# Designing a nanobody against a Joostella YegP family protein

An isoleucine on a strand, with lysines and small polar residues nearby, marks the site this nanobody faces on its target, a YegP family protein from Joostella. All structures and outcomes here come from computer prediction, and real binding may differ.

Target sequence: MFKIFFNKKTNNFYFHLCNSDGKLIFISKNYSDKDDLDSDVNIIINNSIASYERKTTVDGKFYFIIKNNGGISIGKSGSYSSEAGMNNSINTIKNSIKKAIIKDLQ

Starting nanobody: QVQLVQSGGGLVQAGGSLRLSCAASVRVDPIDILGWYRQAPGKQRELVADITWDDSINYADSGKGRFTISRDNAKNTVYLQMNRLKPEDTAVYYCHAFILGENVENAWGQGTQVTVSS

The two are predicted to dock like this:
């Protein structure tokens, strides 16, 4: 599920991805323009153009970054203790998120 | 659990300047969001400024143009330079860190009093 936020104090938008249990799994960058956020959300939903970069932390945990079609980072995942756990979350986004409810939150 | 230790603050005349510092204990990965909040008496805690994992900087309107946030990644330290201070800037200032690891971690500094006299 996508949760879209607007911070009135900074005039920035951002979004979170949560799994079916409500656990936060991905945080976006900040956007000054809602249309840019909506474009990047659509890129994630249409996984044919999103790029997933798999990374390792210094302590040997796994995470990923999603990039848009311009090569700009959209956001960053949480950490996983195994590569399999990370890959399962990537597959969940690719296969399940197309039915996600988008909710604008303040 | 990341620990945040603040320094700086104190009493200053209106128009003066202060620099706040906050050192983080985490040295493994960059903190996802690192910044400053403040709370005046009888008010809700409010964002002042933060730096996100992608190096973007956000300022609340109240300090925009007067306050500058910066960080030193080698020291895991964030700074808030506050210039042209006004009596309405009087508050307890808190350092804040947000980390999305395997789970969400929110950490707060101990708070430091900033008092701006007219």
């Amino acid at each position: 599920m996508f949760k879209i936020f607007f911070n009135k104090k900074t005039n920035n938008f951002y979004f979170h991805l949560c799994n079916s249990d409500g656990k936060l799994i991905f945080i976006s960058k900040n956007y000054s323009d809602k249309d840019d956020l909506d474009s990047d959300v659509n890129i994630i939903i249409n996984n044919s153009i999103a790029s997933y970069e798999r990374k390792t932390t210094v302590d040997g945990k796994f995470y990923f970054i999603i990039k848009n079609n311009g090569g700009i980072s959209i956001g960053k995942s949480g950490s996983y203790s195994s590569e399999a756990g990370m890959n399962n979350s990537i597959n969940t986004i690719k296969n399940s998120i197309k039915k996600a409810i988008i909710k604008d939150l303040q | 659990q990341v620990q945040l230790v603040q320094s700086g603050g104190g009493l200053v005349q209106a128009g003066g300047s202060l620099r706040l510092s906050c050192a983080a204990s985490v040295r493994v990965d960059p903190i996802d969001i690192l910044g400053w909040y403040r709370q005046a008496p009888g008010k809700q805690r409010e964002l002042v400024a933060d730096i996100t994992w992608d190096d973007s900087i956000n300022y609340a309107d109240s300090g925009k143009g007067r306050f500058t946030i910066s960080r030193d990644n080698a020291k895991n330290t964030v700074y808030l330079q506050m210039n042209r201070l006004k009596p309405e800037d009087t508050a307890v200032y808190y350092c804040h860190a947000f980390i999305l690891g395997e789970n969400v971690e929110n950490a707060w500094g101990q708070g430091t009093q900033v008092t701006v006299s007219s």

Numbering runs sequentially along each chain rather than by an antibody scheme. Residues belong to the nanobody unless marked as the target's. Each variant is compared with the parent sequence, the best design up to that point.

## 1. P30D and L100F

Is P30D with L100F a neutral change for binding? Prediction: no, it is detrimental.

In CDR3, L100 packs against target L24, F26, I27 and G78. Phenylalanine keeps these, adds target I25 and S77, and makes a backbone hydrogen bond to target S79. In CDR1, D30 only grazes target V58, while V28 and D32 lose packing. The extra CDR3 contacts may come at CDR1's expense, though neither mutation is isolated.

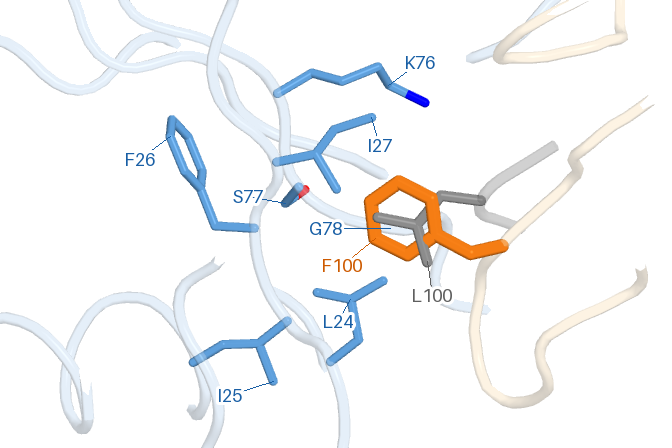
L100F beside target L24, F26 and I27, with the old side chain gray, the new one orange and target residues blue. Throughout, dashed lines are the polar contacts of just the one model drawn; the text goes by what most predictions agree on, which may be fewer bonds.

## 2. D29Y and L100S

Does binding go up, go down or stay flat after D29Y and L100S? Prediction: far down.

No reliable pose emerges. D29Y removes a like charge near target D59, but L100S puts a small polar group in place of a leucine that covers hydrophobic surface. Lost packing is a plausible, unproven cause.

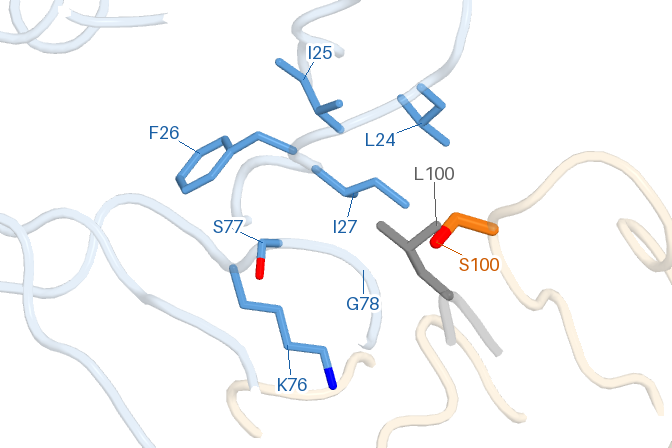
L100S beside target L24, F26 and I27.

## 3. G101D

Is the G101D variant likely to gain or lose affinity? Prediction: neither; affinity probably holds.

This CDR3 position trades a backbone hydrogen bond to target S79 for a salt bridge to target K61. L100 takes over the backbone bond but leaves target F26, and V28 leaves target D59. Gains and losses seem to cancel, and the parent sequence stays.

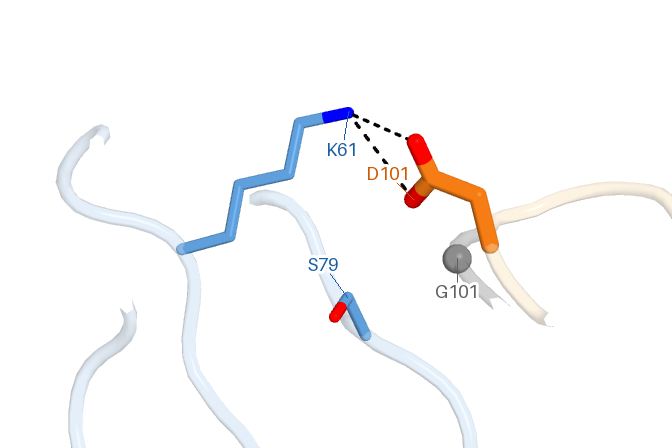
G101D with target K61 and S79.

## 4. W53D

Is binding better after W53D, or not? Prediction: not; it is far worse.

W53, in CDR2, lies against target G75 and K76. With aspartate, the complex cannot be placed confidently. A glycine leaves backbone open to a flat ring, and a short carboxylate probably cannot replace that cover, even near a lysine.

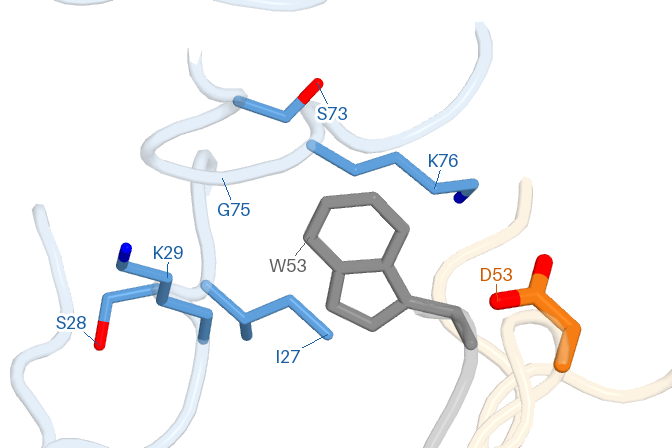
W53D laid onto the parent's pose, near target I27, G75 and K76.

## 5. V28M and G101T

Would the V28M, G101T variant bind less well than the parent sequence? Prediction: yes, less well.

M28 loses valine's contact with target D59, although R27 reaches target V58. T101 only brushes target G78 and S79. L100 again inherits the backbone bond and leaves target F26, now without a new salt bridge that might compensate. Either mutation could be responsible.

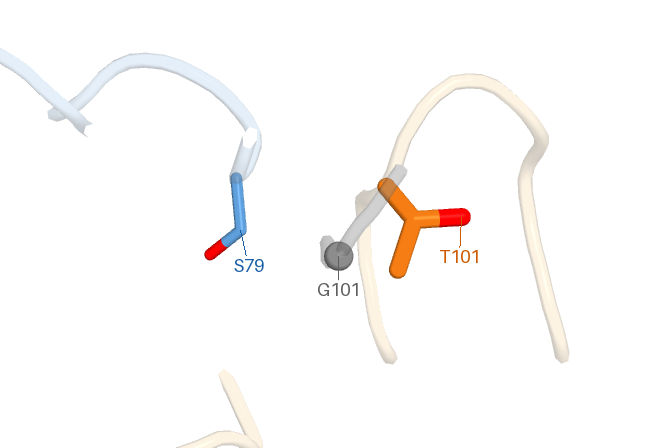
G101T beside target S79.

## 6. T52Y and I57T

Would T52Y and I57T make the binder better? Prediction: probably, yes.

In CDR2, T52 hardly reaches target N30. The longer tyrosine packs against it and forms a hydrogen bond, and W53 gains target I27. Position 57 has no stable contact before or after. The contacts point toward tyrosine, but this pair cannot separate the two effects. Both mutations enter the parent sequence.

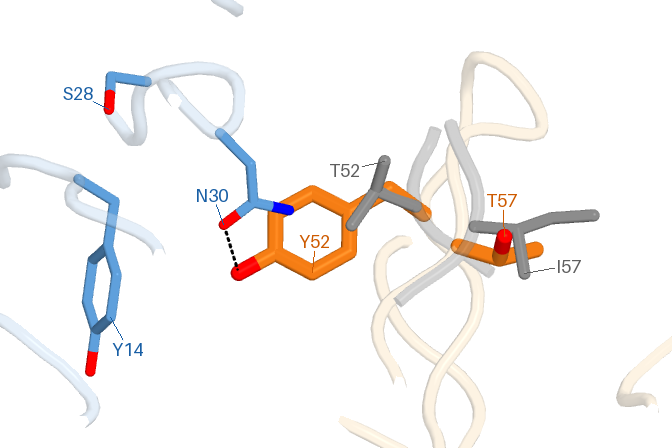
T52Y and I57T, with target Y14, S28 and N30.

## 7. W53Y and Y59Q

Are W53Y and Y59Q together neutral for binding? Prediction: no, they are strongly detrimental.

Y53 keeps target K76 but loses target I27 and G75, and G101 loses its backbone bond. Position 59, in CDR2, only skims target K9 and T10 either way. A single ring may be too small at 53, though Y59Q could contribute.

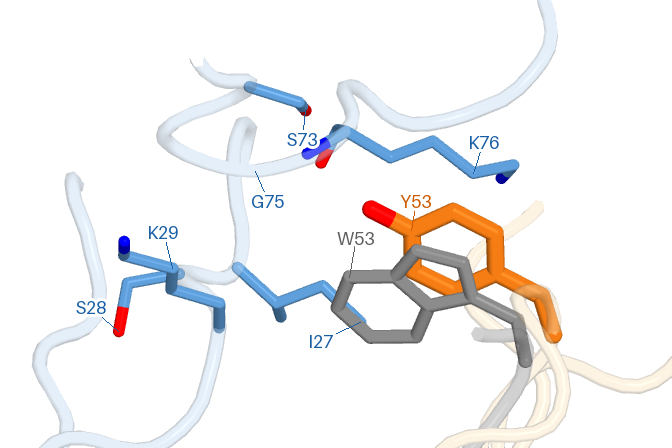
W53Y near target I27, G75 and K76.

## 8. V28N and W53D

Up, down or flat: where does binding go after V28N and W53D? Prediction: sharply down.

V28 packs against target V58 and D59 in the parent sequence, but this variant has no dependable pose. W53D alone did as much in variant 4, so little can be learned about asparagine at 28.

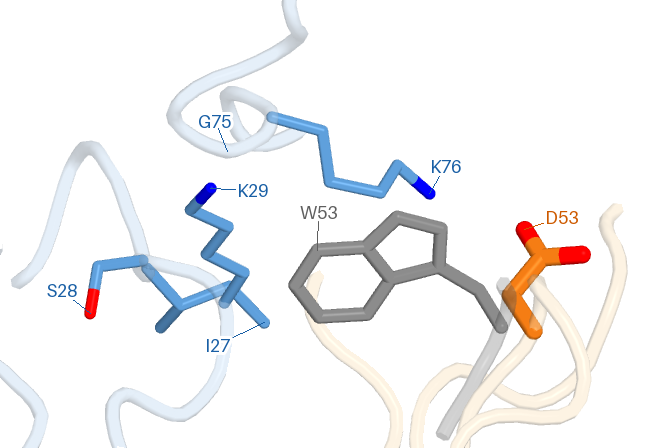
W53D laid onto the parent's pose, beside target I27, G75 and K76.

## 9. D32E and Y52G

Should D32E with Y52G gain or lose affinity? Prediction: it is likely to lose a great deal.

D32, in CDR1, forms a salt bridge with target K76. Glutamate keeps the charge but lengthens its reach, while glycine removes the ring that meets target N30. With no trustworthy pose, the loss cannot be assigned to either.

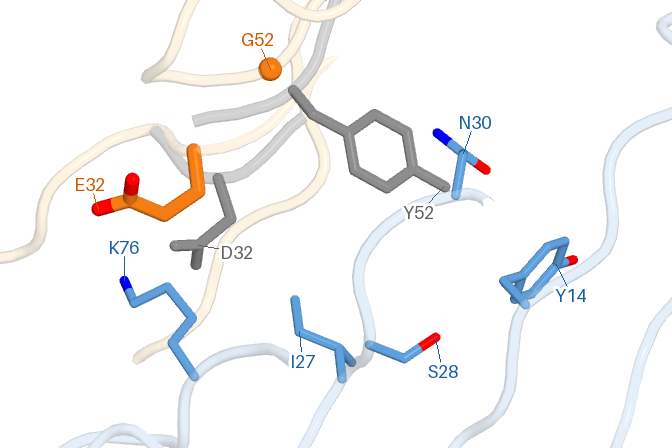
D32E and Y52G laid onto the parent's pose, with target I27, N30 and K76.

## 10. Y52T and Y59F

Is binding better after Y52T and Y59F? Prediction: no, it is much worse.

Restoring threonine gives up the hydrogen bond and packing at target N30. W53 and L100 both lose target I27, and W53 gains target I65. F59 stays as peripheral as tyrosine. Y52 may help position its neighbors, although the missing hydroxyl at 59 could also matter.

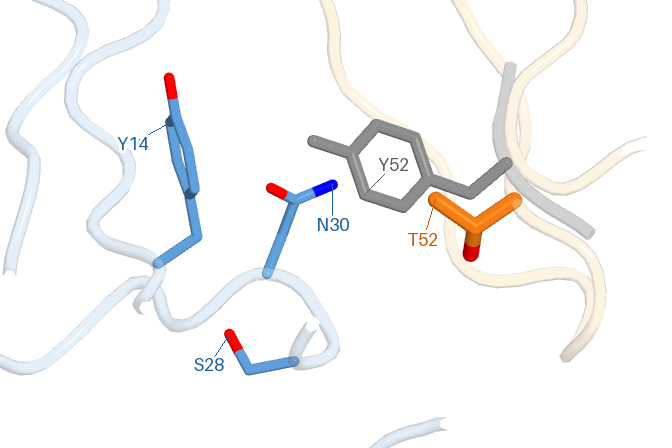
Y52T with target Y14, S28 and N30.

## 11. Y59Q and L100Y

Would the Y59Q, L100Y variant bind less well than its parent? Prediction: yes, far less well.

The pose becomes uncertain. Tyrosine brings bulk and a hydroxyl to the largely nonpolar patch under L100, which may suit it poorly. However, Y59Q also appears in variant 7, so both remain suspects.

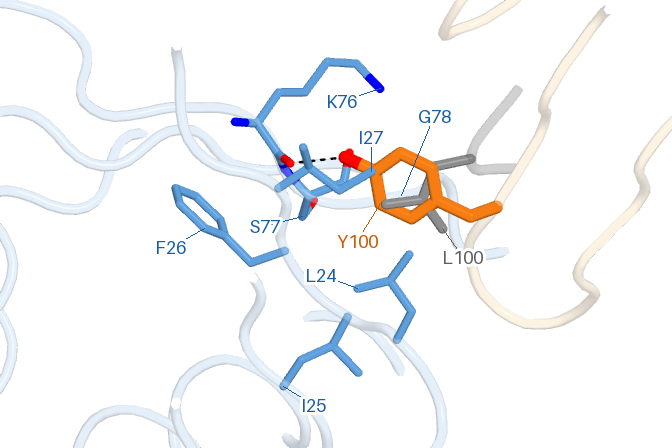
L100Y beside target L24, F26 and I27.

## 12. P30G

Would P30G improve the binder? Prediction: probably not; it looks about the same.

Neither residue makes lasting contact with the target. D29 moves away from target D59, and the backbone bond to target S79 passes from G101 to L100. CDR1 appears to tolerate the added flexibility, and the parent sequence is kept.

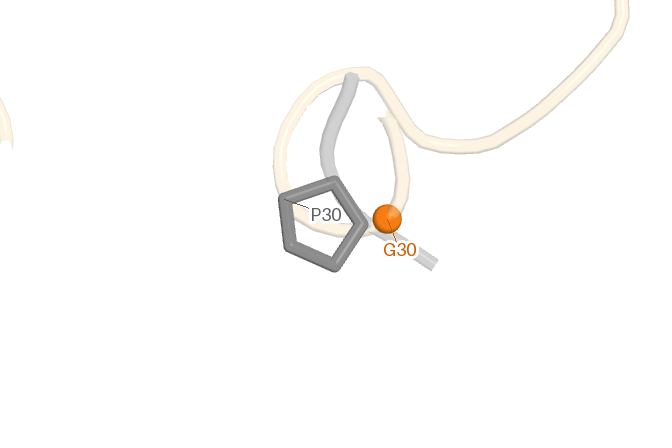
P30G, with no target residue close enough to draw.

## 13. W53E

Is W53E neutral as far as binding goes? Prediction: no, it is very detrimental.

As with aspartate, no convincing pose is found. Glutamate is longer, but presumably still lacks the broad face that tryptophan lays across target I27, G75 and K76.

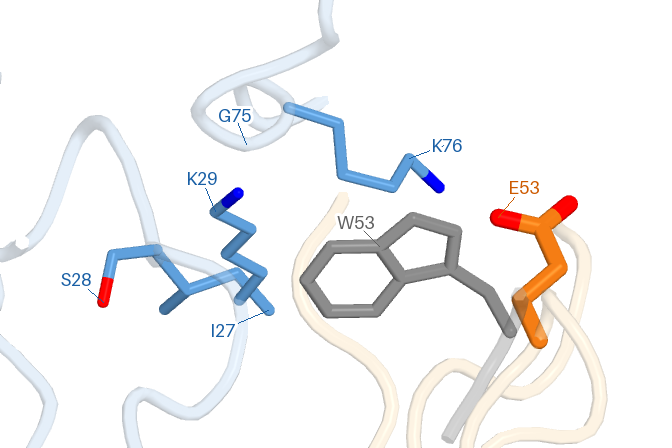
W53E laid onto the parent's pose, near target I27, G75 and K76.

## 14. Y52S

Is binding up, down or flat after Y52S? Prediction: down.

Serine scarcely reaches target N30, and W53 again exchanges target I27 for target I65. New contacts from D29 to target S79 and P30 to target K76 do not make up the loss. This single mutation isolates tyrosine's value and suggests that a hydroxyl needs the ring's reach and packing.

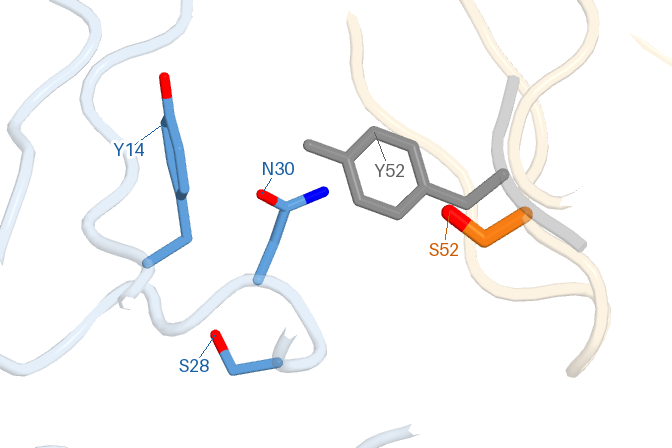
Y52S with target Y14, S28 and N30.

## 15. F98L and L100I

Is the F98L, L100I variant likely to gain or lose affinity? Prediction: likely to lose it.

In CDR3, L98 gives up phenylalanine's contact with target I27, which I33 now touches. I100 takes the backbone bond from G101 and keeps target L24, I27 and G78, but loses target F26 and S77. Both replacements are hydrophobic, so shape probably matters, at one position or both.

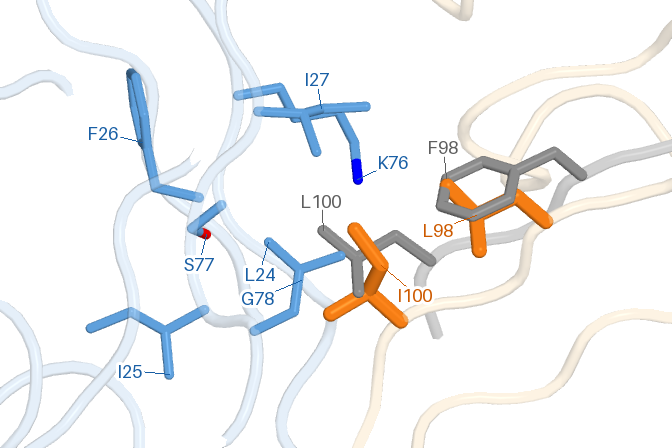
F98L and L100I beside target L24, F26 and I27.

## 16. W53D

Is binding better after W53D in the current parent sequence? Prediction: no, it is far worse.

The pose is again unreliable. Having Y52 next door does not appear to make up for tryptophan's packing on target I27, G75 and K76.

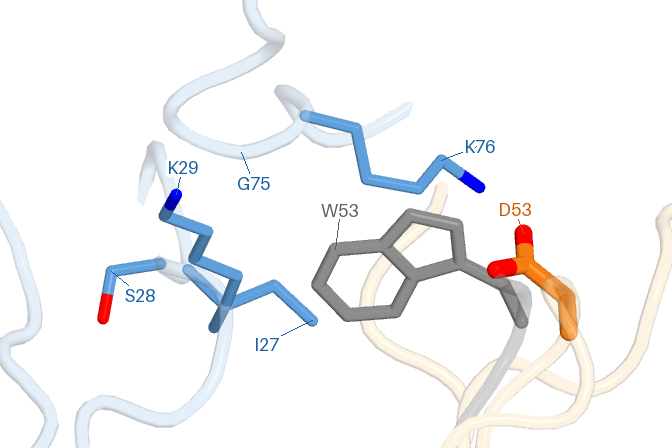
W53D laid onto the parent's pose, with target I27, G75 and K76.

## 17. N106T

Would the N106T variant bind less well than the parent sequence? Prediction: no, it would bind better.

This CDR3 position has no consistent target contact with either residue, so contacts do not explain the gain. An effect on loop shape is possible. N106T joins the parent sequence.

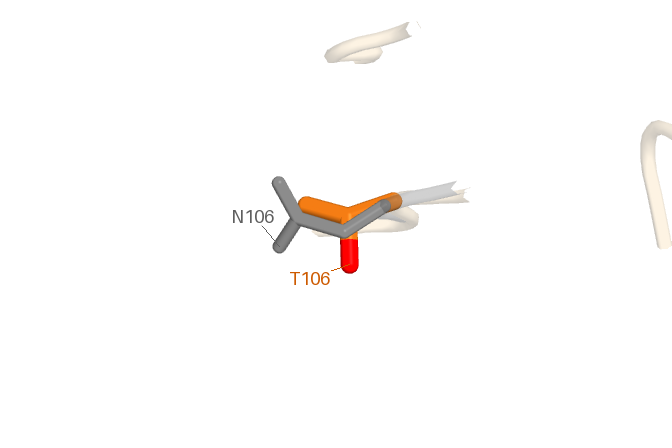
N106T, with no target residue close enough to draw.

## 18. E102W

Would E102W make the binder better? Prediction: probably not; it looks far worse.

E102, in CDR3, packs against target S79 and hydrogen bonds through its backbone to target K23. Tryptophan leaves no credible pose. Its bulk may disturb the loop, or the lost charge may matter among nearby lysines.

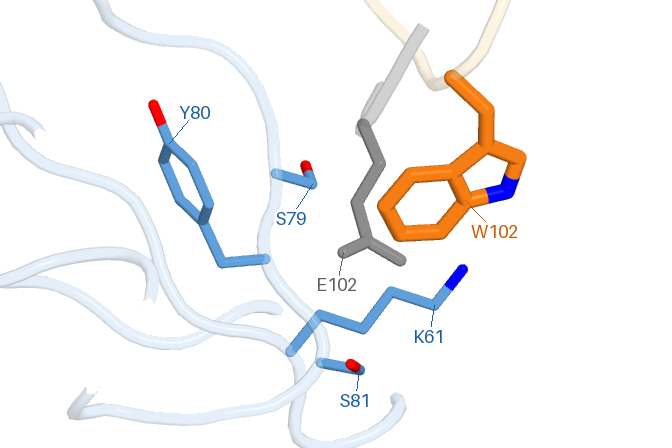
E102W laid onto the parent's pose, near target K61, S79, Y80 and S81.

## The resulting design

The best design is variant 17, carrying T52Y, I57T and N106T. It is predicted to bind far better than the starting nanobody, with moderate confidence in the modelled interface.

Final sequence: QVQLVQSGGGLVQAGGSLRLSCAASVRVDPIDILGWYRQAPGKQRELVADIYWDDSTNYADSGKGRFTISRDNAKNTVYLQMNRLKPEDTAVYYCHAFILGENVETAWGQGTQVTVSS

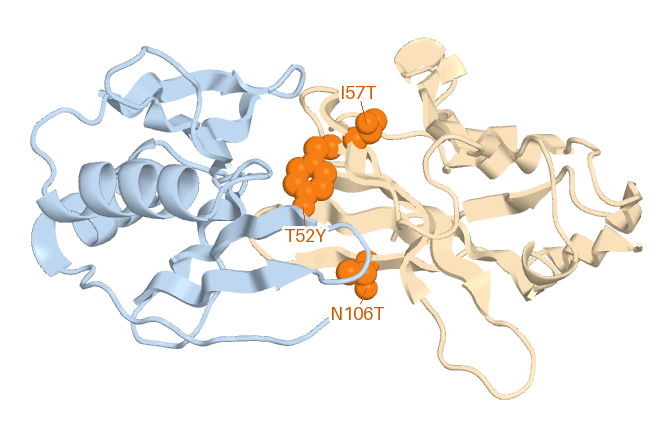
The whole final complex, with the target pale blue, the binder pale orange and side chains that differ from the start as orange spheres.

## What this target wants

The predictions favor hydrophobic cover around target I27, supplied by W53, F98 and L100. The clearest preference is for tryptophan at 53, spanning target I27, G75 and K76. Tyrosine at 52 suits target N30 through both packing and a hydrogen bond. Leucine at 100 fits the patch around target L24 and F26, although its replacements all come paired with other mutations.

Polar contacts surround this center in the model: D32 with target K76, E46 with target K9, N58 with target N12 and N30, and the CDR3 backbone with target K23 and S79. Threonine at 106 is favored without direct contact, while glycine at 30 and aspartate at 101 are tolerated.

The predictions argue against acids at 53, small residues at 52 and tryptophan in place of E102. Replacing Y59 also calls for caution, since every variant that does so fares much worse, though always alongside another mutation.